A nanobody against a DUF5655 domain protein, mutant by mutant

The starting design was a 125-residue nanobody that met its target, a DUF5655 domain-containing protein from Actinomycetes, mainly through its CDR3 loop. Nothing was measured: every structure and effect described here came from computational prediction.

Target: MAQQRPASAESTPEQVFSNSPERLRIYEAVGRALSGAVPATVHTTISQVAFRNRRGFAYVWNPRRHLKTDVPAVLSIVLPRRLESSRFKEIVHPSPGVWMHHLELRTVEDIDDEVAGWLEEAFAAAG

Starting design: QVQLVESGGGLVQAGGSLRLSCAASGRIDSDLAMGWFRQAPGKEREFVAAISLSGGSTYYADSVKGRFTISRDNAKNTVYLQMNSLKPEDTAVYYCAAFILLLDDGILTILIAYWGQGTQVTVSS

Predicted structure:
């Protein structure tokens, strides 16, 4: 039986975002918003960049790899509660106590104080 | 763009069985999972089952373990949900999805890439 290679050992953010300067600028802005506020660690897989406390709480991924879309990046925020905001493209409730909020990111300015606040709450909940 | 098409829904008596199918119209990255969610009237959409496309690992909601089985046919780009011992509480619209699936610290984290349109399952008492 062929051994599956661990996805995270071989991946870089440049690969996730197809070496797109536009997408990478947006991803890096999420990183800056977090690194200034909370001591999250980073784990990169084939499909996404995960930000972690004890567990993952925020994920940035390239929707163009999976969908026909002009959206450069998506930020997925994990919280134990449903946020009340029309900014989310989709909110998914995969299990009790887990709410996943998908935010489309078109520019670095989309990562504002409101988003930073959500990320801080998500980091704290992931501890 | 990948489209997901569900089939196999219908009306069935309690204790009966149904098999749902989900066919993908295009290539889905092997690092994704495919699976099923359901939504009963007045309730939020809930996770039912998933299968990892790279390793074939399966995951089930507690409410369906032992009764439902998810499987896939890589040659047909299709995932199946065999639903046995059906109960009126299983009545819902069943949605196929393709998604990034992470098991992290006992938490099943899901990042949806594609939703299907849904197929109705009605279990009469």

Residues are numbered sequentially along each chain, not by an antibody scheme. The binder's CDR3 lay across the target's strands, with Leu102, Thr109 and Leu111 against target Tyr59, and Ile110 against target Pro94. Binder Asp104 and Asp105 formed salt bridges with target Arg52 and Arg54, while binder Tyr114 reached target His66 and Leu67. The framework also took part, its Phe37, Glu44, Phe47 and Trp115 meeting target Val92, Trp99, Pro94 and Glu90, respectively. Each mutant was made from, and compared with, the best design so far, called the incumbent.

Mutant 1. Versus the incumbent, A113L was predicted to bind better. The binder's Ala113, in CDR3, had only grazed target His66 and Leu67, whereas leucine settled against the rings of target Trp61 and His66. The longer nonpolar side chain probably covered surface that a methyl group could not reach. The change was carried forward.

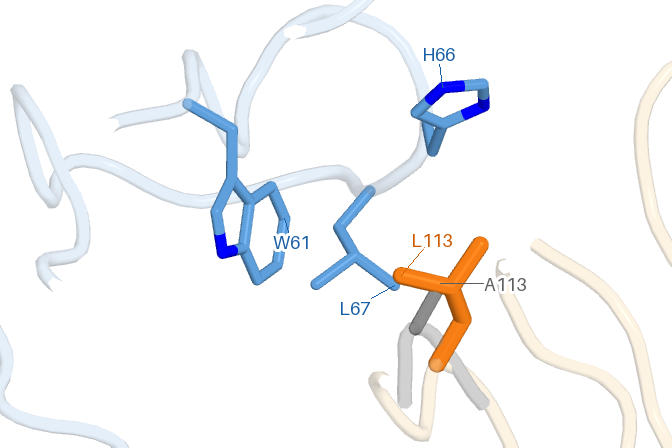
A113L beside target Trp61, His66 and Leu67, with the old side chain in gray, the new one in orange and target residues in blue. These views use one predicted model apiece and draw its polar contacts as dashes; the text counts only contacts that most of the models share.

Mutant 2. Set against the incumbent, the I110W variant bound more weakly in the model. Ile110 in CDR3 had touched target Val92 and Pro94, but tryptophan kept only Pro94. The binder's framework residues Phe37, Glu44 and Phe47 also lost their contacts, suggesting that the large indole held the framework away from the target. Isoleucine stayed.

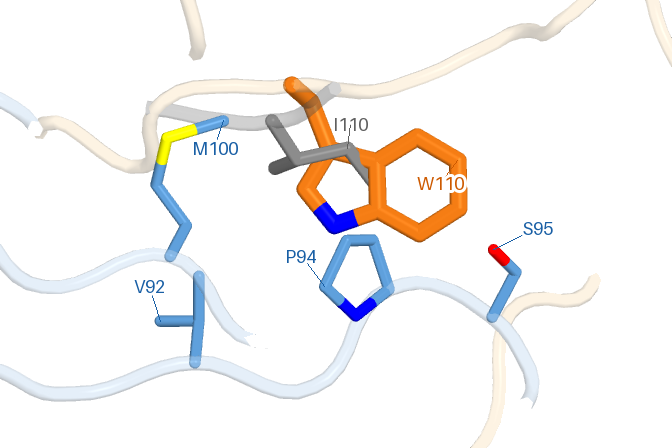
I110W with target Val92, Pro94, Ser95 and Met100.

Mutant 3. The T109V variant was a keeper, predicted to bind the target better. In the incumbent, CDR3 residue Thr109 rested on target Met100; valine held that contact and added target Tyr59. The two side chains have nearly the same shape, so the gain plausibly came from replacing a hydroxyl with a methyl in nonpolar surroundings.

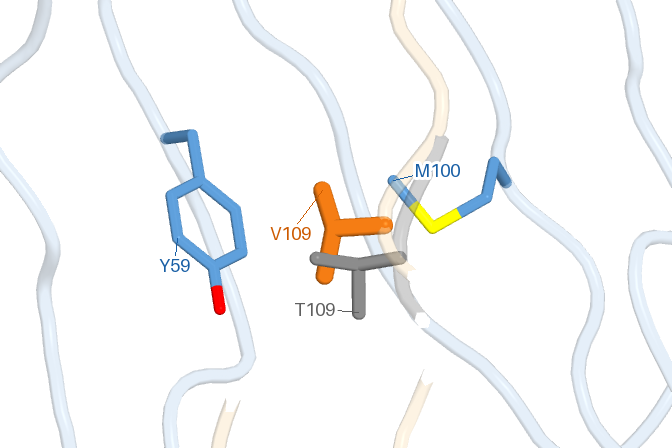
T109V with target Tyr59 and Met100.

Mutant 4. With D104S+I107V+V109T, the modelled complex weakened greatly. In the incumbent's CDR3, Asp104 had formed a salt bridge with target Arg52 and hydrogen bonds to target Tyr59 and the Gly56 backbone. Binder Ile107 had touched target Arg55 and Val98, and binder Val109 had lain against target Tyr59 and Met100. The mutant could not be placed reliably. Losing the charge and undoing the previous gain may both have hurt, but their shares could not be separated.

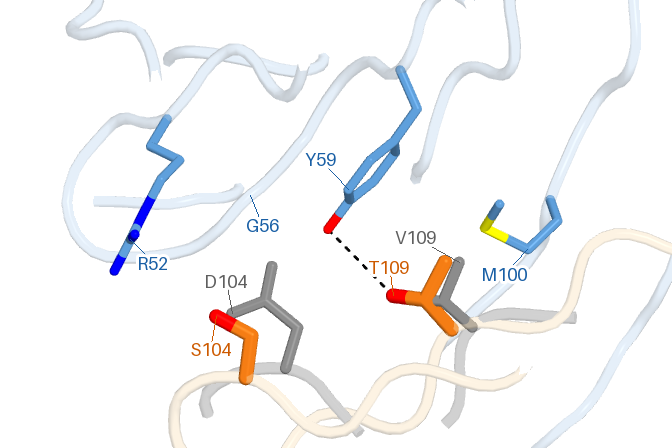
D104S and V109T with target Arg52, Gly56, Tyr59 and Met100.

Mutant 5. For L113Q, predicted affinity fell far below the incumbent's. Binder Leu113 had contacted target Trp61, His66 and Leu67, and glutamine still reached Trp61 and His66. Reach alone was evidently not enough: a polar amide probably paid a price for leaving water to sit in this largely nonpolar patch. Leucine was retained.

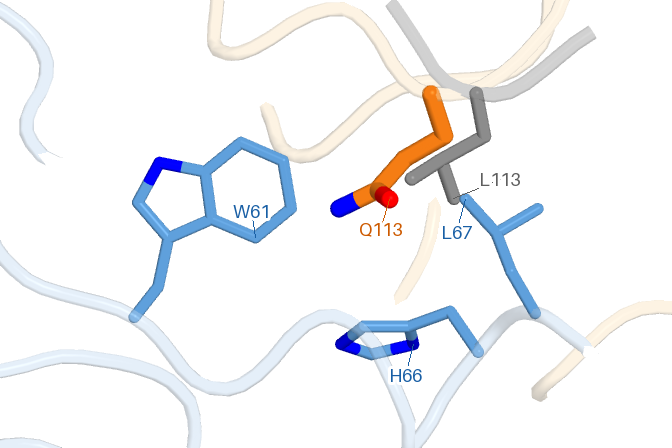
L113Q with target Trp61, His66 and Leu67.

Mutant 6. With D31Q on the binder, computed affinity decreased relative to the incumbent. Asp31 in CDR1 had only brushed target His66, and glutamine brushed target Ile46 instead. Meanwhile the binder's neighboring Asp29 and Leu32 lost hold of His66, including a hydrogen bond from Asp29. Position 31 may therefore have mattered by arranging its loop. The change was dropped.

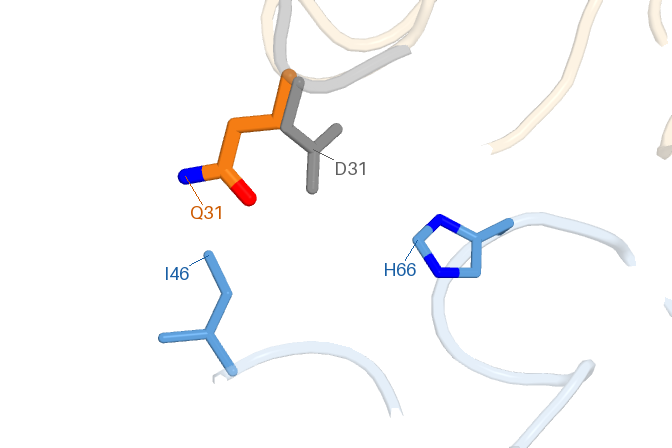
D31Q with target Ile46 and His66.

Mutant 7. Versus the incumbent, I107L was predicted to bind about equally well. Ile107 in CDR3 had lain against target Arg55 and Val98, and leucine kept only Val98. Elsewhere, binder Asp31 gained a salt bridge with target Arg65. The site seemed to accept either branching pattern, and with no clear gain the incumbent stood.

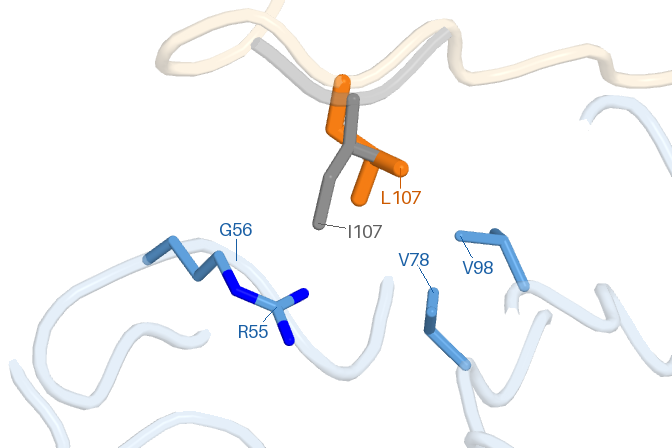
I107L with target Arg55, Gly56, Val78 and Val98.

Mutant 8. Compared with the incumbent, the L113Y variant was expected to bind more weakly. Tyrosine touched the same target residues as leucine, Trp61, His66 and Leu67, but binder Leu102 came away from target Tyr59. The rigid ring may have fitted only by disturbing the rest of CDR3. Leucine, now preferred to smaller, more polar and bulkier alternatives, remained.

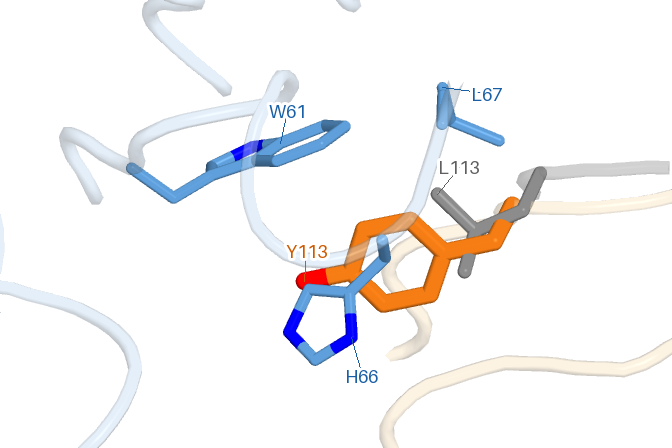
L113Y with target Trp61, His66 and Leu67.

Mutant 9. The I110Y variant brought no clear gain or loss in predicted binding. Binder Ile110 had touched target Pro94; tyrosine added target Val92 and a backbone hydrogen bond to target His102, while binder Val109 reached target Trp61. In exchange, binder Phe37 and Phe47 lost their contacts, and binder Asp104 lost its bond to target Gly56. Like tryptophan, tyrosine seemed to displace the framework, but it apparently made up the difference. The incumbent was kept.

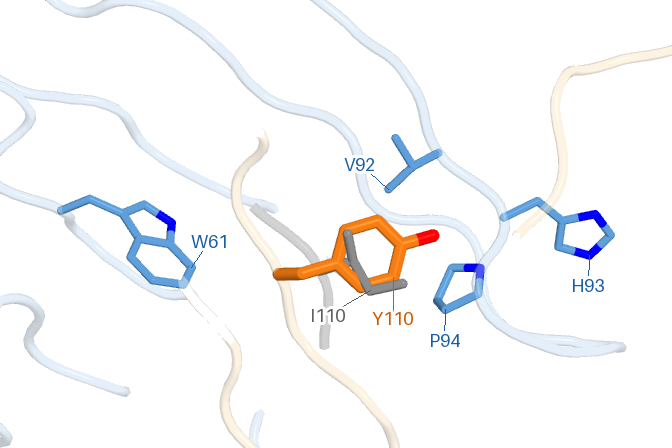
I110Y with target Trp61, Val92, His93 and Pro94.

Mutant 10. Owing to S52L+L102G+L111G, the complex strengthened in the prediction. Binder position 52, in CDR2, made no lasting contact with either side chain. In CDR3, Gly102 gave up leucine's contacts with target Gln48 and Tyr59, and Gly111 only skimmed target Trp61 and His102, where leucine had rested. Binder Leu108 now met target Tyr59, and binder Asp31 and Asp105 paired with target Arg65 and Arg55, although binder Ile107 and Val109 lost contacts. The glycines may have let the loop settle differently, but no single change could be credited. All three were carried forward.

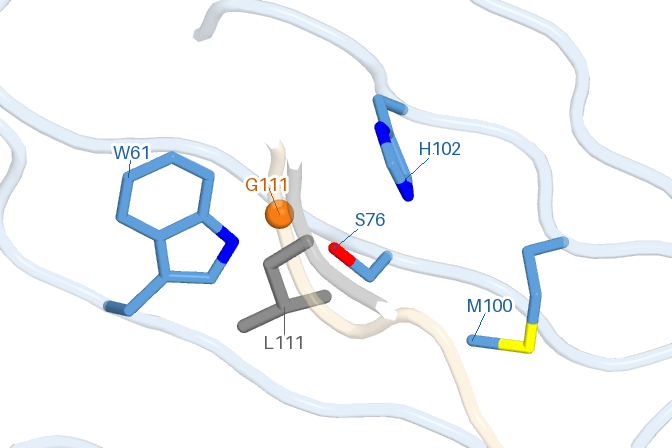
L111G with target Trp61, Ser76, Met100 and His102.

Mutant 11. For L32N, predicted affinity improved over the incumbent. Leu32 in CDR1 had leaned on target His66, and asparagine hydrogen-bonded to it instead, while binder Asp29 lost its hold on that histidine and binder Asp31 lost its salt bridge. In CDR3, Ile100 gained contact with target His66, and the backbones of Leu101 and Gly102 bonded to target Gln48 and Arg5, respectively. A short amide suits histidine's polar ring and may also have helped seat CDR3. This mutant became the incumbent.

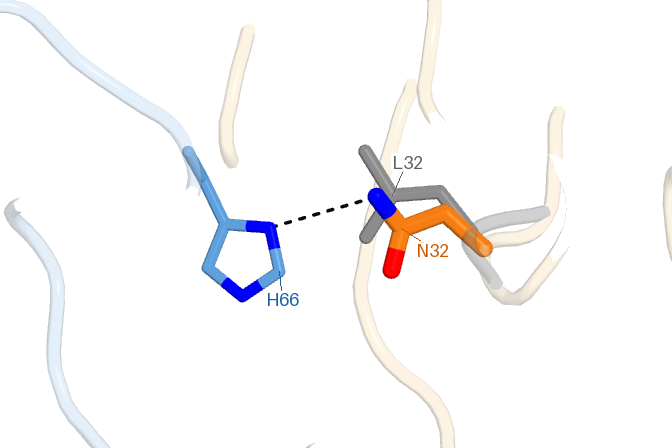
L32N with target His66.

Mutant 12. With G102Y on the binder, modelled affinity dropped relative to the incumbent. The backbone of binder Gly102 had bonded to target Arg5; tyrosine instead lay against target Thr45 and Tyr59, and the nanobody moved on the target. Binder Val109 and Ile110 gained nonpolar contacts, but the hydrogen bonds from binder Asn32 and Leu101 disappeared, as did binder Leu103's contact with target His43. Bulk here probably obstructed the backbone's close approach. Glycine stayed.

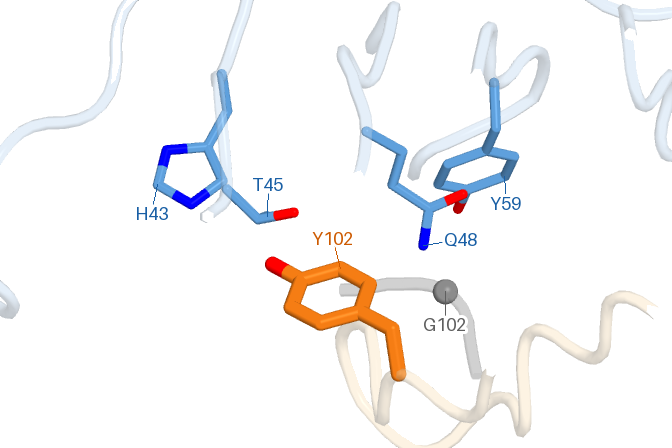
G102Y with target His43, Thr45, Gln48 and Tyr59.

Mutant 13. Versus the incumbent, V109P was computed to bind about as well. By now binder Val109 sat against target Val92, with a backbone hydrogen bond to target His102. Proline, also compact and nonpolar, preserved both and added target Pro94. Binder Leu103 gained contacts, while binder Phe37, Asp104 and Ile107 lost some, apparently an even trade. Valine was retained.

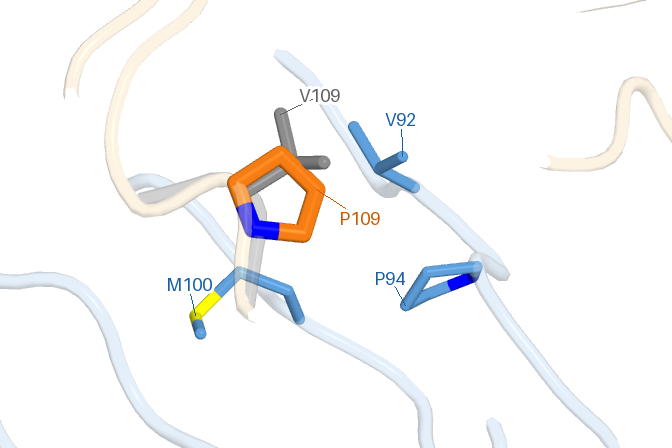
V109P with target Val92, Pro94 and Met100.

Mutant 14. Against the incumbent, the Y59D+G106E+I112W variant was predicted to bind far more weakly. The binder's own Tyr59, in CDR2, had touched target Gln3, and binder Gly106 had bonded backbone to backbone with the same residue. Binder Ile112 had rested against target Glu90. No dependable arrangement emerged for the mutant, so new contacts could not explain the loss or single out a cause. The set was discarded.

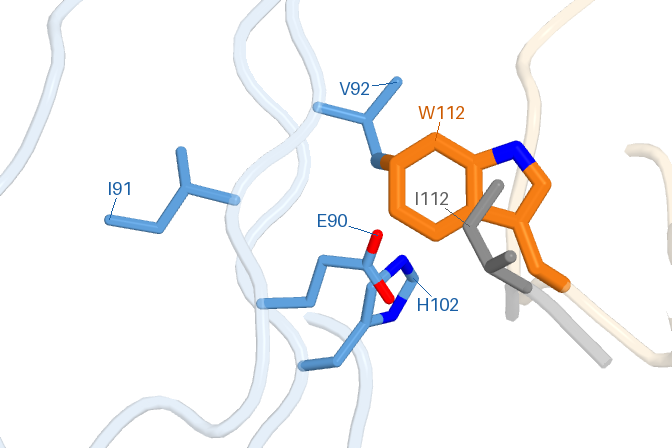
I112W with target Glu90, Ile91, Val92 and His102.

Mutant 15. The D31S+D105G+L113A variant was one to drop, with much worse predicted binding. Binder Asp31 had only skimmed target Ile46 and Ser47, and binder Asp105 the stretch from target Gln3 to Arg5, whereas binder Leu113 had been seated against target Trp61, His66 and Leu67. The mutant's placement was uncertain. Mutant 1 made the return to alanine a likely contributor, though the other changes could not be cleared.

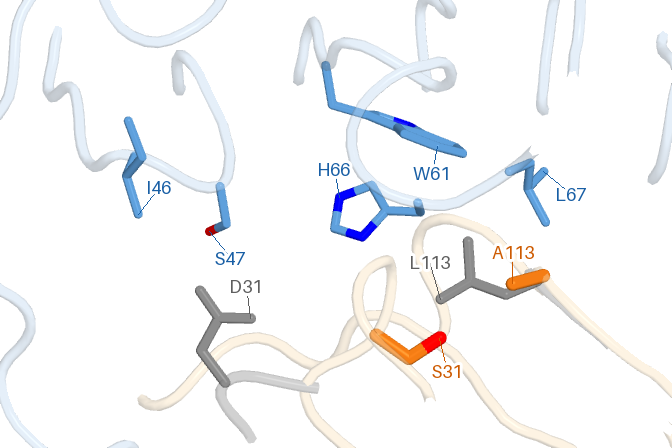
L113A and D31S, with the variant laid onto the earlier design's pose, beside target Ile46, Ser47, Trp61, His66 and Leu67.

Mutant 16. With I107W+L108S+I112T, the predicted complex weakened sharply. In CDR3, Trp107 kept isoleucine's contact with target Pro94 and added target Ser95, while Thr112 hydrogen-bonded to target Glu90, which isoleucine had simply touched. Ser108, however, only grazed target Tyr59, where leucine had covered both Tyr59 and Met100. Binder Val109 and Ile110 also lost contacts with target Val92 and Ser76, respectively. The reduced nonpolar cover may have outweighed the gains, including new contacts from binder Tyr59 and Leu103, but no change was tested alone. None was kept.

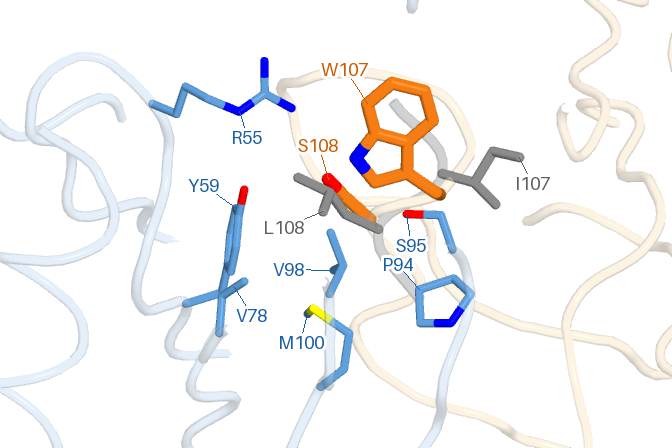
I107W and L108S with target Arg55, Tyr59, Val78, Pro94, Val98 and Met100.

Mutant 17. For V109T, computed affinity was greatly diminished versus the incumbent. Binder Val109 had touched target Val92 and bonded through its backbone to target His102. Threonine left both, hydrogen-bonding to target Gln48 and lying against target Tyr59. Its hydroxyl seemed to draw the loop toward a different partner, agreeing with the preference for a nonpolar residue seen in mutant 3. Valine stayed.

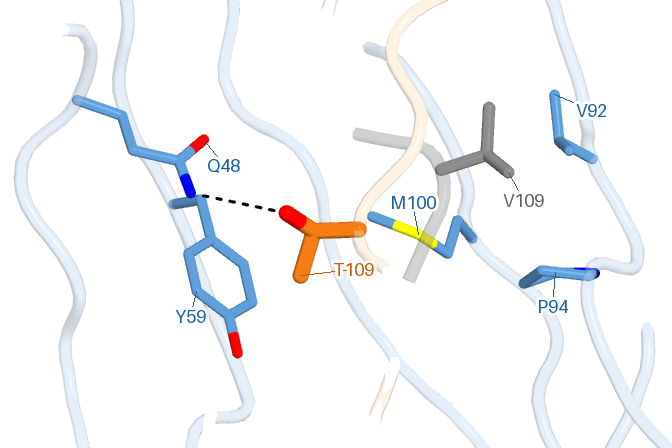
V109T with target Gln48, Tyr59, Val92, Pro94 and Met100.

Mutant 18. With D105G+I110V+G111L on the binder, predicted affinity fell far below the incumbent's. Gly105 lost aspartate's faint contacts near the target's N-terminus. Binder Ile110 had nestled among target Gln48, Tyr59, Trp61, Ser76 and Met100, with backbone bonds to Trp61, Ser76 and His102; valine kept the His102 bond but lay against target Val92. Binder Leu111 pressed on target Trp61 and His102, which glycine had only skimmed. The nanobody repositioned, gaining contacts through Ile107 and Val109 but losing the hydrogen bonds from Asn32, Leu101 and Gly102. The restored leucine may have crowded out Ile110's former seat, though its effect was not isolated. The incumbent stood.

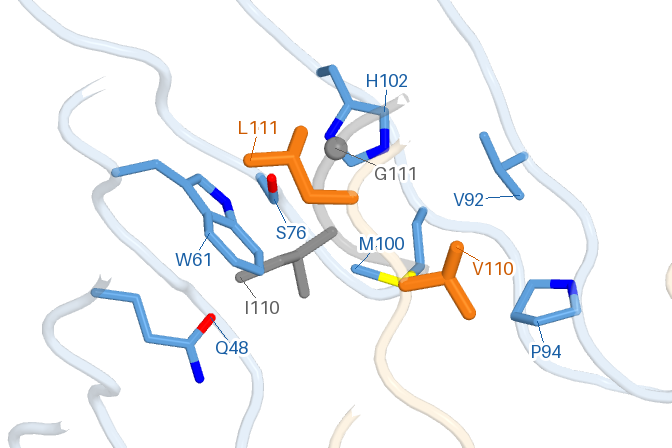
I110V and G111L with target Gln48, Trp61, Ser76, Val92, Met100 and His102.

The best design overall was mutant 11, carrying L32N+S52L+L102G+T109V+L111G+A113L. It was predicted to bind far better than the start, with a confidently modelled interface.

Final design: QVQLVESGGGLVQAGGSLRLSCAASGRIDSDNAMGWFRQAPGKEREFVAAILLSGGSTYYADSVKGRFTISRDNAKNTVYLQMNSLKPEDTAVYYCAAFILGLDDGILVIGILYWGQGTQVTVSS

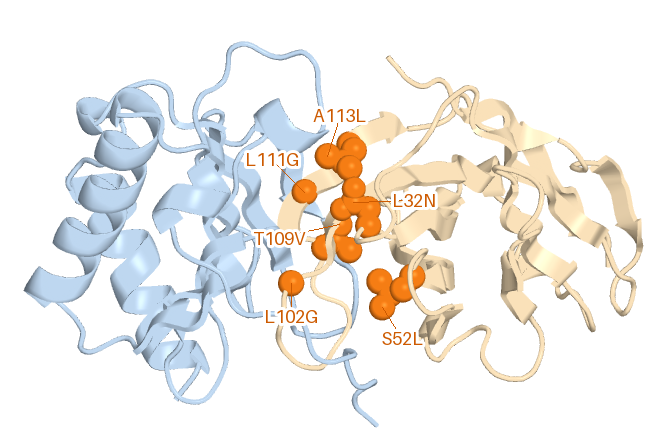
The whole final complex, with the target in pale blue, the binder in pale orange and side chains that differ from the start as orange spheres.

For this target, the predictions favored a largely nonpolar CDR3 lying close against the strands. The clearest preferences were leucine at binder position 113, against target Trp61, His66 and Leu67; compact, nonpolar valine or proline at 109, near target Val92; and asparagine at 32, hydrogen-bonded to target His66. Glycine at binder position 102 appeared to allow backbone bonding to target Arg5 and Gln48.

Other features of the favored interface were not isolated in the final design: binder Leu108 and Ile110 against target Tyr59 and Met100, binder Gly111 beside them, and binder Asp104 paired with target Arg52. Framework Phe37, Glu44, Phe47 and Trp115 supported the loop by meeting target Val92, Trp99, Pro94 and Glu90.

On the binder, the predictions argued against threonine at 109, alanine, glutamine or tyrosine at 113, tryptophan at 110, tyrosine at 102 and glutamine at 31. They favored side chains that fitted their own sites while leaving the neighboring backbone bonds and framework contacts in place.